The target is an SRPBCC family protein from Actinomycetes, or possibly one domain of it.

Target sequence: MSKIERSVIVDRPIGEVFEFIHDPTKDALWQTTIVESKLLTEGPIRAGSQIQEVRRFLGLRVELSYELTEYEPPRRSSVKALSGPFPFSGSYILEPLERATRFTITGDIEAHGFFKLAEPVFARIAARELETNLGHLKDLLEAQEAEGGGE

Starting binder: SEKEEFINKLKAFAKNIPEKTPSEKKKFVEKIAKFLKKFGDPELADKLEKFMKTVDYDSPEVNKEMKFFLLFLIYLLEN

The two are predicted to dock like this:
Amino acid sequence: MSKIERSVIVDRPIGEVFEFIHDPTKDALWQTTIVESKLLTEGPIRAGSQIQEVRRFLGLRVELSYELTEYEPPRRSSVKALSGPFPFSGSYILEPLERATRFTITGDIEAHGFFKLAEPVFARIAARELETNLGHLKDLLEAQEAEGGGE
Amino acid sequence: SEKEEFINKLKAFAKNIPEKTPSEKKKFVEKIAKFLKKFGDPELADKLEKFMKTVDYDSPEVNKEMKFFLLFLIYLLEN
Repeated sequence: MSKIERSVIVDRPIGEVFEFIHDPTKDALWQTTIVESKLLTEGPIRAGSQIQEVRRFLGLRVELSYELTEYEPPRRSSVKALSGPFPFSGSYILEPLERATRFTITGDIEAHGFFKLAEPVFARIAARELETNLGHLKDLLEAQEAEGGGE
Repeated sequence: SEKEEFINKLKAFAKNIPEKTPSEKKKFVEKIAKFLKKFGDPELADKLEKFMKTVDYDSPEVNKEMKFFLLFLIYLLEN
């Protein structure tokens, strides 16, 4: 099992960050590997909600789905894999910092068999992609600074 | 190049794993280990050689595991 963790500080209020990262229509704006993301269950998002994604992993189109196991606005959500290439779980954790938010993504990957051999290298690549995605998220949300009619 | 040829072999094998016999899967894994020793990552090659002694190439799980491992290798070799 590999554990992945990366954080970013976003100069926006925690509620705004939390809403953005839980809007499937926004996922492809900041997560570079997402081709599409769709809520499978009826809204609003809650514990038990299921999401289907199509991602471009390792140059190939991959379908996966997951279930929210925790949904605690504005501070926390967690998921576990329902379908896809291998079991995973992960969490979004938000901490308020005066006028900013520390957003942490954690992930646990349980590679089996042949893929287990490359898991440490894969985890390092995945962590780098998380860092890139978090940077995009920061840029997007901070570009909306004055909210002067932008939405 | 010899690297590009190997990448194409990985791609072709990954598409057809369910149609491969256990012997074909084992022989292909041996080719991967040989390639890694010569052109890439000898530490990974050693780990793969030790792991392949334990593999049940008939198991239903092995096809998915091999496919993702091959896709991972393709990514590393292309990047």

All structures and outcomes here come from prediction, and no affinity was measured.

## Round 1

L48F+M66I+F72M ranked worse than the starting design. Binder L48 and M66 had touched target F114, with L48 also reaching L117, while binder F72 had sat against target F115, A118, V121 and F122. All the replacements were hydrophobic, so shape may have been the problem, but the variant had no reliable pose to examine.

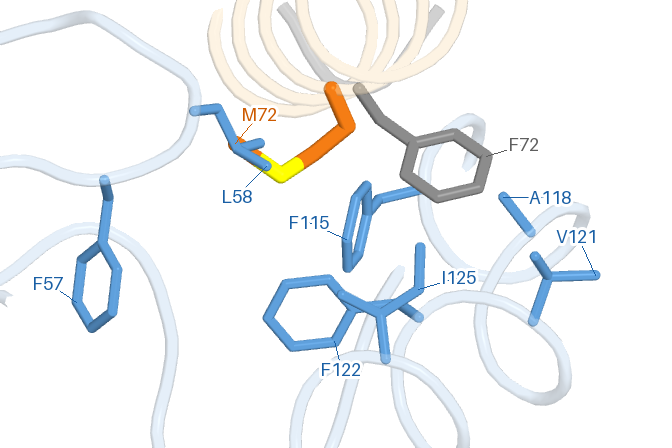
F72M near target F115, A118, V121 and F122, with the variant laid onto the earlier pose (old side chain gray, new orange, target blue). Here and below, any dashes link polar atoms that lie close in one sampled model; a bond that most other predictions lack is treated as absent in the text.

## Round 2

N63D+L71A+F72I brought a predicted gain and became the current lead. On the binder's fourth helix, A71 still touched target L58 and L60, and I72 kept the phenylalanine's partners. Position 63 had no stable contact before or after. Smaller nonpolar side chains may have let the helix sit more comfortably, although the unchanged contacts did not identify a cause.

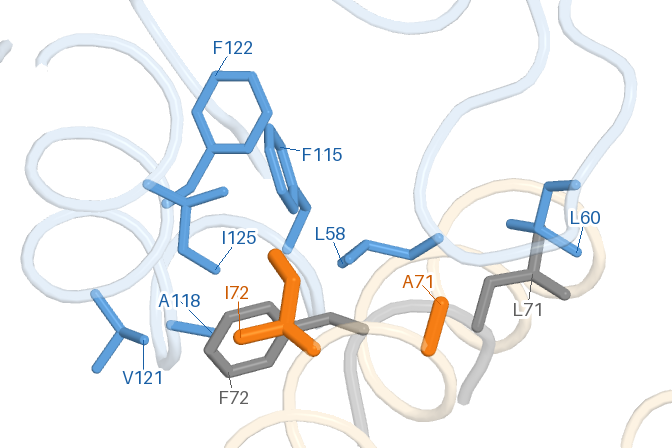
F72I and L71A beside target L58, L60, F115, A118, V121 and F122.

## Round 3

With L44I+K67Q+I72Y, the modelled interaction became much weaker than the current lead's, and no dependable pose emerged. Binder L44 had touched target L117, and binder K67 had only grazed target L60. Tyrosine at 72 would have put a larger ring and a hydroxyl into the nonpolar patch around target F115 and F122, a plausible but unproven cause.

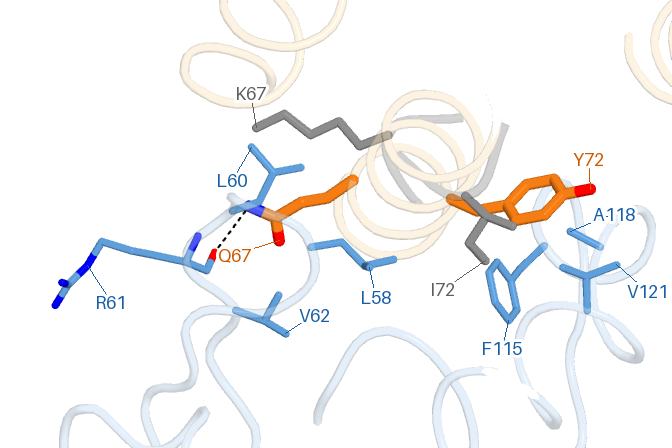
I72Y and K67Q near target L60, R61, F115, A118 and V121.

## Round 4

F51L+I72M was expected to reduce affinity. Binder L51 kept target G113 and F114 and added L117. Binder M72 held on to target A118 and F122 but exchanged F115 and V121 for F57 and L58. Methionine had now appeared in two losses, suggesting that its flexible chain suited this patch less well than compact, branched isoleucine.

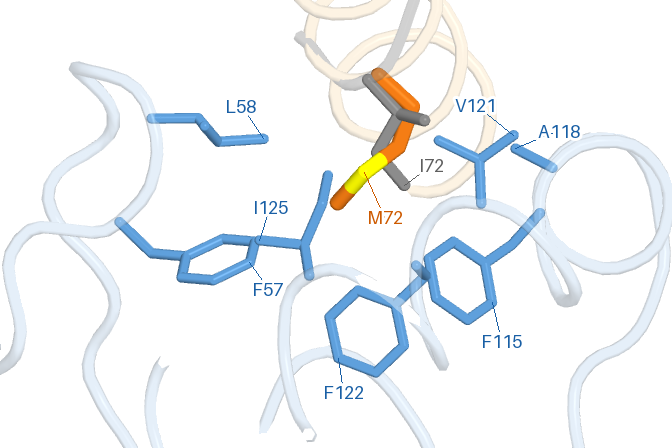
I72M among target F57, L58, F115, A118, V121 and F122.

## Round 5

K64T+Y75H ranked better and was carried forward as the current lead. Binder K64 had made no lasting contact, whereas T64 rested against target P85. Binder H75 kept tyrosine's partners, target L58 and I125, using a smaller ring. Elsewhere, binder E65 gained target H112 and binder F69 lost target A118. The new packing may have helped, but neither change was tested alone.

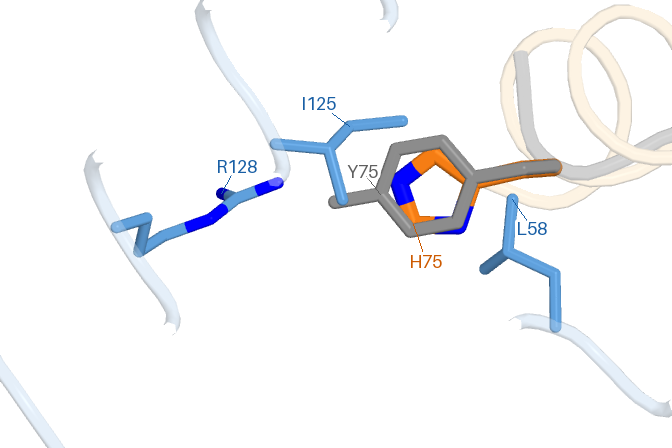
Y75H beside target L58, I125 and R128.

## Round 6

V62I+H75M produced a large predicted loss. Binder I62 still touched target F114, and binder M75 still touched target L58 and I125. However, the unchanged binder E65 lost its packing against target H112 and F114. The extra carbon at 62 may have disturbed the fit around F114, though losing the ring at 75 could also have mattered.

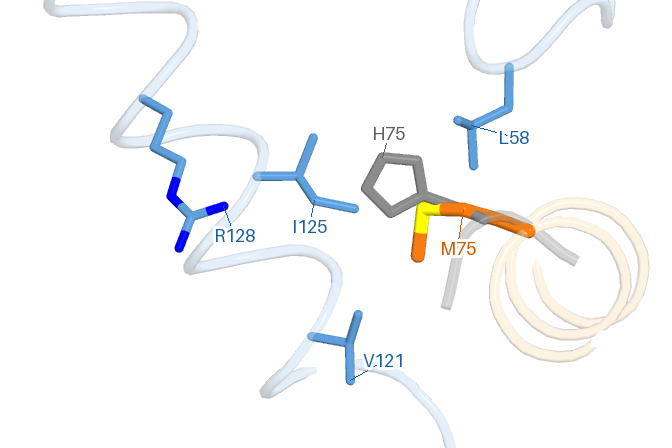
H75M near target L58, V121, I125 and R128.

## Round 7

V62Y+H75A made the design far less likely to bind, by the model. Binder Y62 stayed on target F114, but neighbouring binder Y57 lost it. The short A75 kept target L58 and no longer reached I125. Binder E65 also lost target H112, while binder F69 regained target A118. Crowding at 62 and insufficient reach at 75 were both reasonable explanations.

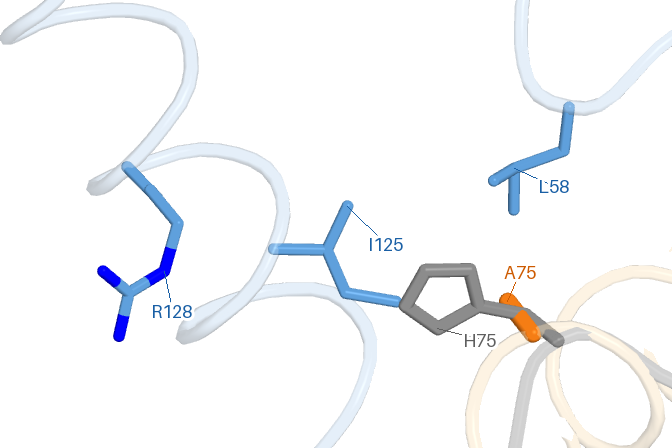
H75A near target L58, I125 and R128.

## Round 8

E65L+L76F ranked much worse. Binder E65 had lain along the target's H112, G113 and F114 and hydrogen-bonded to the F114 backbone, something a leucine side chain cannot do. Binder L76 had packed against target V121, where phenylalanine might have been too bulky. Without a trustworthy pose, both explanations remained inferences.

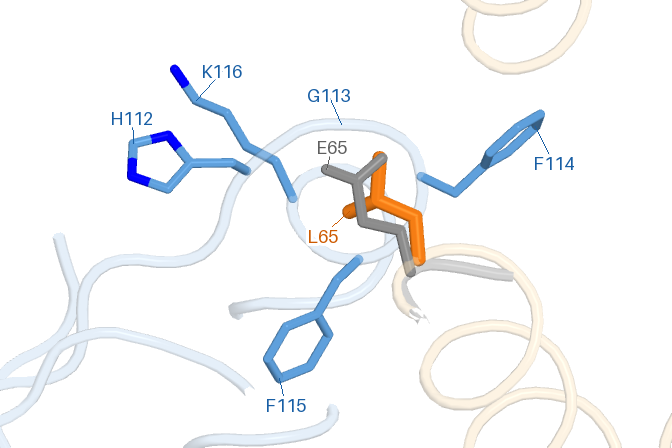
E65L near target H112, G113, F114 and F115, with the variant laid onto the earlier pose.

## Round 9

L48H+V62A+A71S was expected to reduce affinity sharply, and the model could not place the binder reliably. Binder L48 had touched target F114 and L117, binder V62 had touched target F114, and binder A71 had touched target L60. Each change added polarity or removed nonpolar surface, probably a poor trade against these hydrophobic partners.

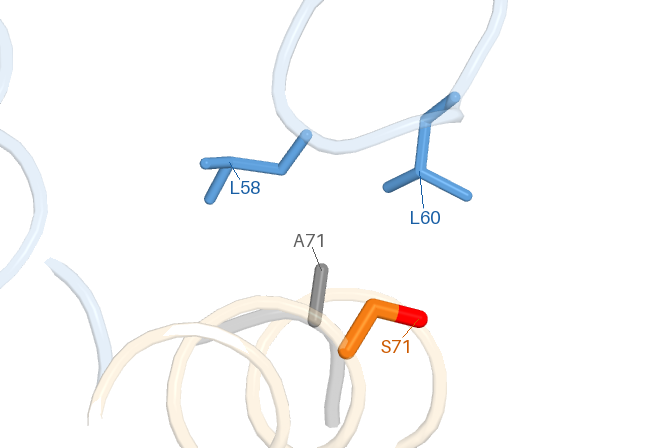
A71S beside target L58 and L60.

## Round 10

L44W+E65L+F68V gave another large predicted loss, again without a credible pose. Binder F68 had spanned target L60, V62, P85 and F115, a reach that valine was unlikely to match. Leucine again removed the hydrogen-bonding group at binder position 65, and tryptophan added bulk where binder L44 had only brushed target L117. Any of these could have contributed.

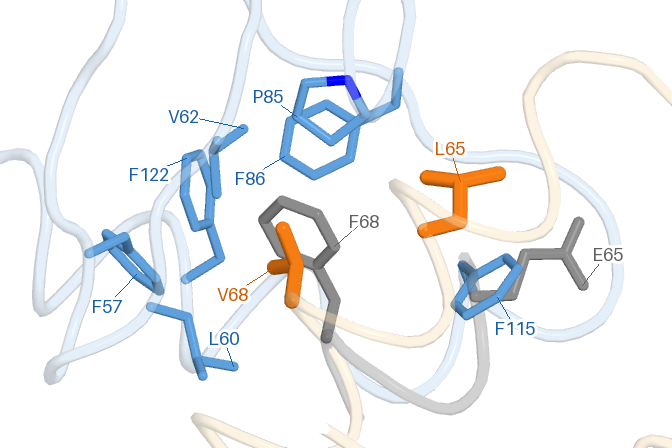
F68V and E65L near target L60, V62, P85, F86, F115 and F122.

## Round 11

F51E+V55A was expected to enhance affinity, and this variant became the current lead. Binder E51, in the third helix, kept target G113 and F114 but gave up L117. Binder A55, in the following loop, still touched target F114, and binder E65 gained target F115. Less bulk may have let the target's F114 region settle more closely. Glutamate's carbon stem can provide packing, but no salt bridge appeared to explain the gain.

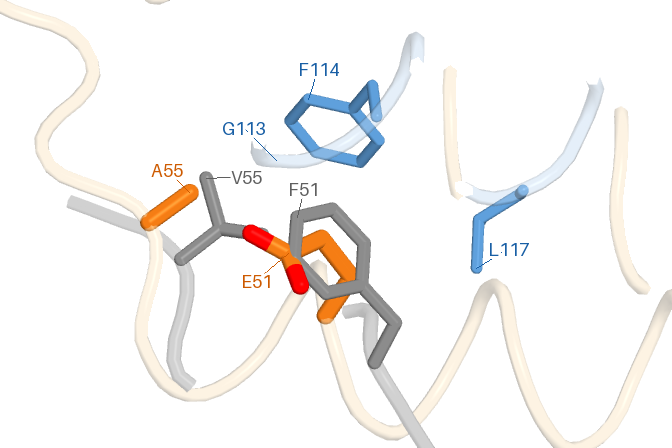
F51E and V55A beside target G113, F114 and L117.

## Round 12

The modelled interaction grew far weaker with E65Q+F68D. Binder Q65 kept the hydrogen bond to the target F114 backbone but lost target H112 and F115. Binder F68 had covered target L60, V62, P85, F86, F115 and F122, whereas D68 touched only F115. Replacing a broad ring with a short charged group probably cost much of the packing, and keeping the hydrogen bond was not enough.

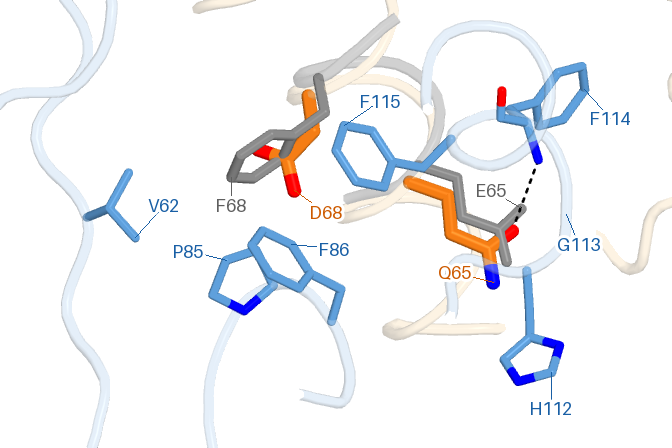
E65Q and F68D near target V62, P85, F86 and H112 through F115.

## Round 13

E65R+I72E ranked far below the current lead, and its pose was uncertain. Arginine reversed the charge of the binder side chain that had bonded to the target F114 backbone. Glutamate at binder position 72 brought a charge to where isoleucine had met target F115, A118, V121 and F122. Either mismatch might have been sufficient.

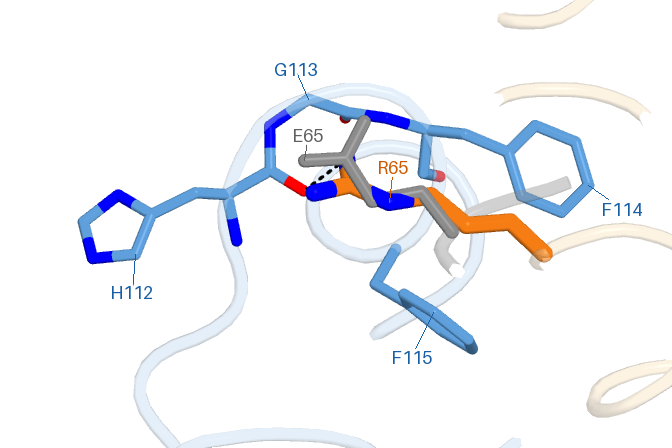
E65R near target H112, G113, F114 and F115.

## Round 14

E5Q+S23E left predicted binding about the same, and the current lead stayed. These positions, in the binder's first and second helices, had no persistent target contact before or after, which probably explained the tolerance of altered charge.

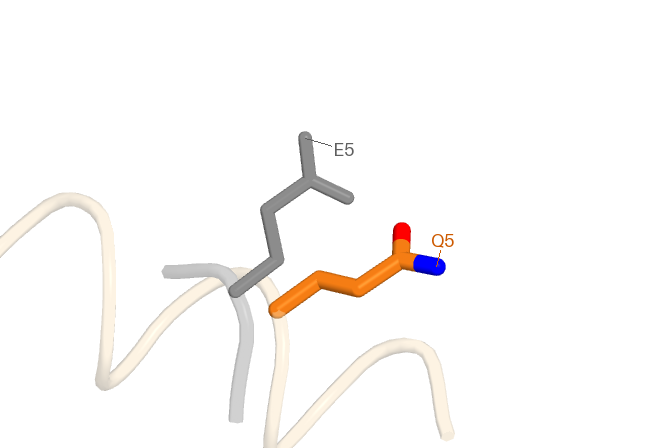
E5Q, with no target residue close enough to be drawn.

## Round 15

E65K+K67S led to a steep predicted loss. Binder K65 touched only target F115, losing H112, G113, F114 and the backbone hydrogen bond. Binder S67 skimmed target L60 much as lysine had. Position 65 was therefore the likelier cause, since lysine cannot accept a hydrogen bond from a backbone NH as glutamate can.

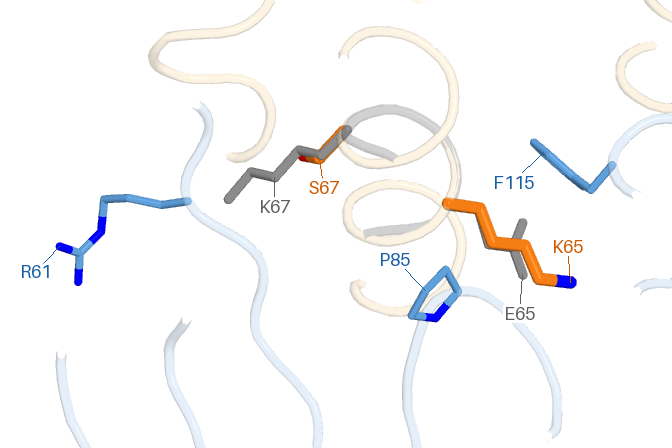
E65K and K67S near target R61, P85 and F115, with the old binder laid onto the new pose.

## Round 16

By the model, V62W+M66F was much less likely to bind. Both new binder rings touched target F114, as their predecessors had. Yet binder Y57 and E65 lost their packing against it, and the E65 hydrogen bond disappeared. The added bulk seemed to have pushed F114 away from its other partners.

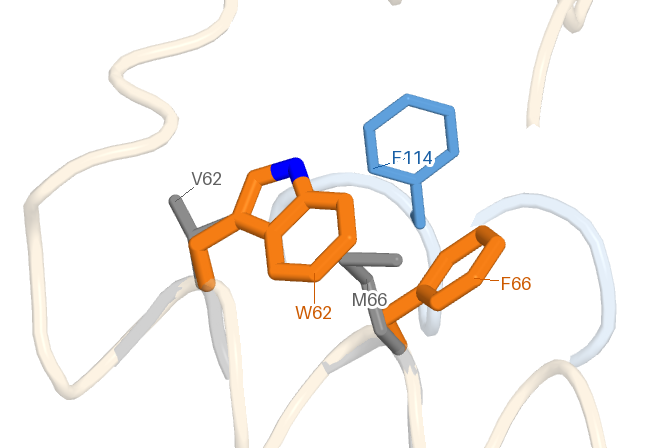
V62W and M66F beside target F114.

## Round 17

V29I+K67R ranked about level with the current lead and was not kept. Binder I29 touched target F114 as valine had, and binder R67 only grazed target L60 and R61. These conservative changes appeared to leave the interface largely intact.

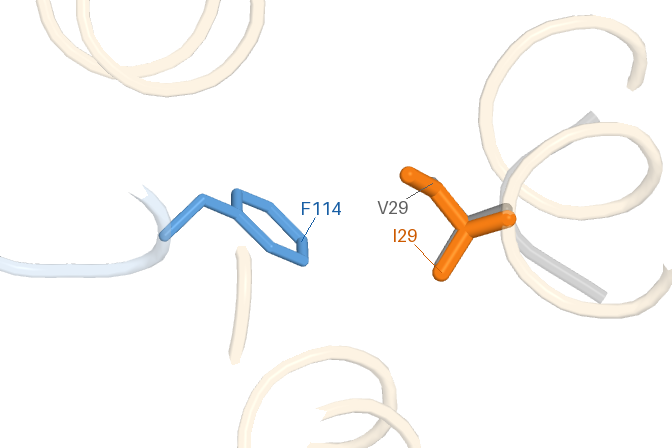
V29I beside target F114.

## What the predictions favored

The best design came from round 11 and carried F51E+V55A+N63D+K64T+L71A+F72I+Y75H. It ranked far better than the start and had a confidently predicted interface.

Final binder: SEKEEFINKLKAFAKNIPEKTPSEKKKFVEKIAKFLKKFGDPELADKLEKEMKTADYDSPEVDTEMKFFLAILIHLLEN

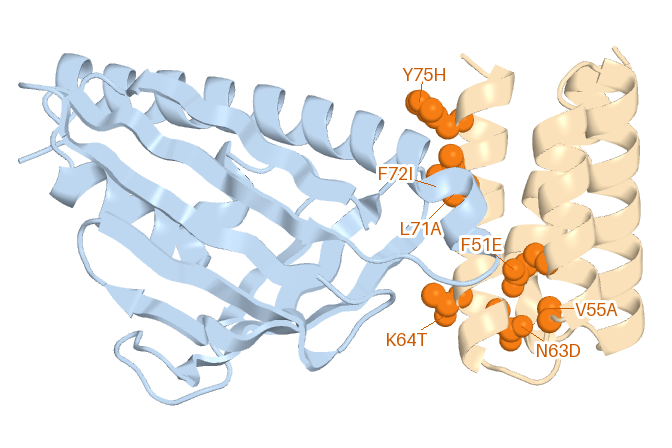
The final complex, with the target pale blue, the binder pale orange and side chains that differ from the start as orange spheres.

The predictions favored a close, uncrowded fit around target F114, formed by binder V29, L48, E51, A55, Y57, V62, M66 and F69. Reducing bulk at 51 and 55 accompanied a gain, while every variant replacing binder V62, with something larger or smaller, ranked much worse. Glutamate was preferred at binder position 65, where it followed the target from H112 to F115 and bonded to the F114 backbone.

Further along the fourth helix, the model favored a broad aromatic at 68, covering target L60, V62, P85, F86, F115 and F122, and compact, hydrophobic isoleucine at 72, against target F115, A118, V121 and F122. Around these, the best design used small side chains at 64 (target P85) and 71 (target L58 and L60), histidine's ring at 75 (target L58 and I125) and leucine at 76 (target V121).

The predictions argued against extra bulk at binder position 62, replacing E65, shrinking F68, putting methionine or polar groups at 72, and dropping the ring at 75. Because changes always came in combination, these preferences were inferred, with the repeated losses at 62, 65 and 72 giving the strongest support.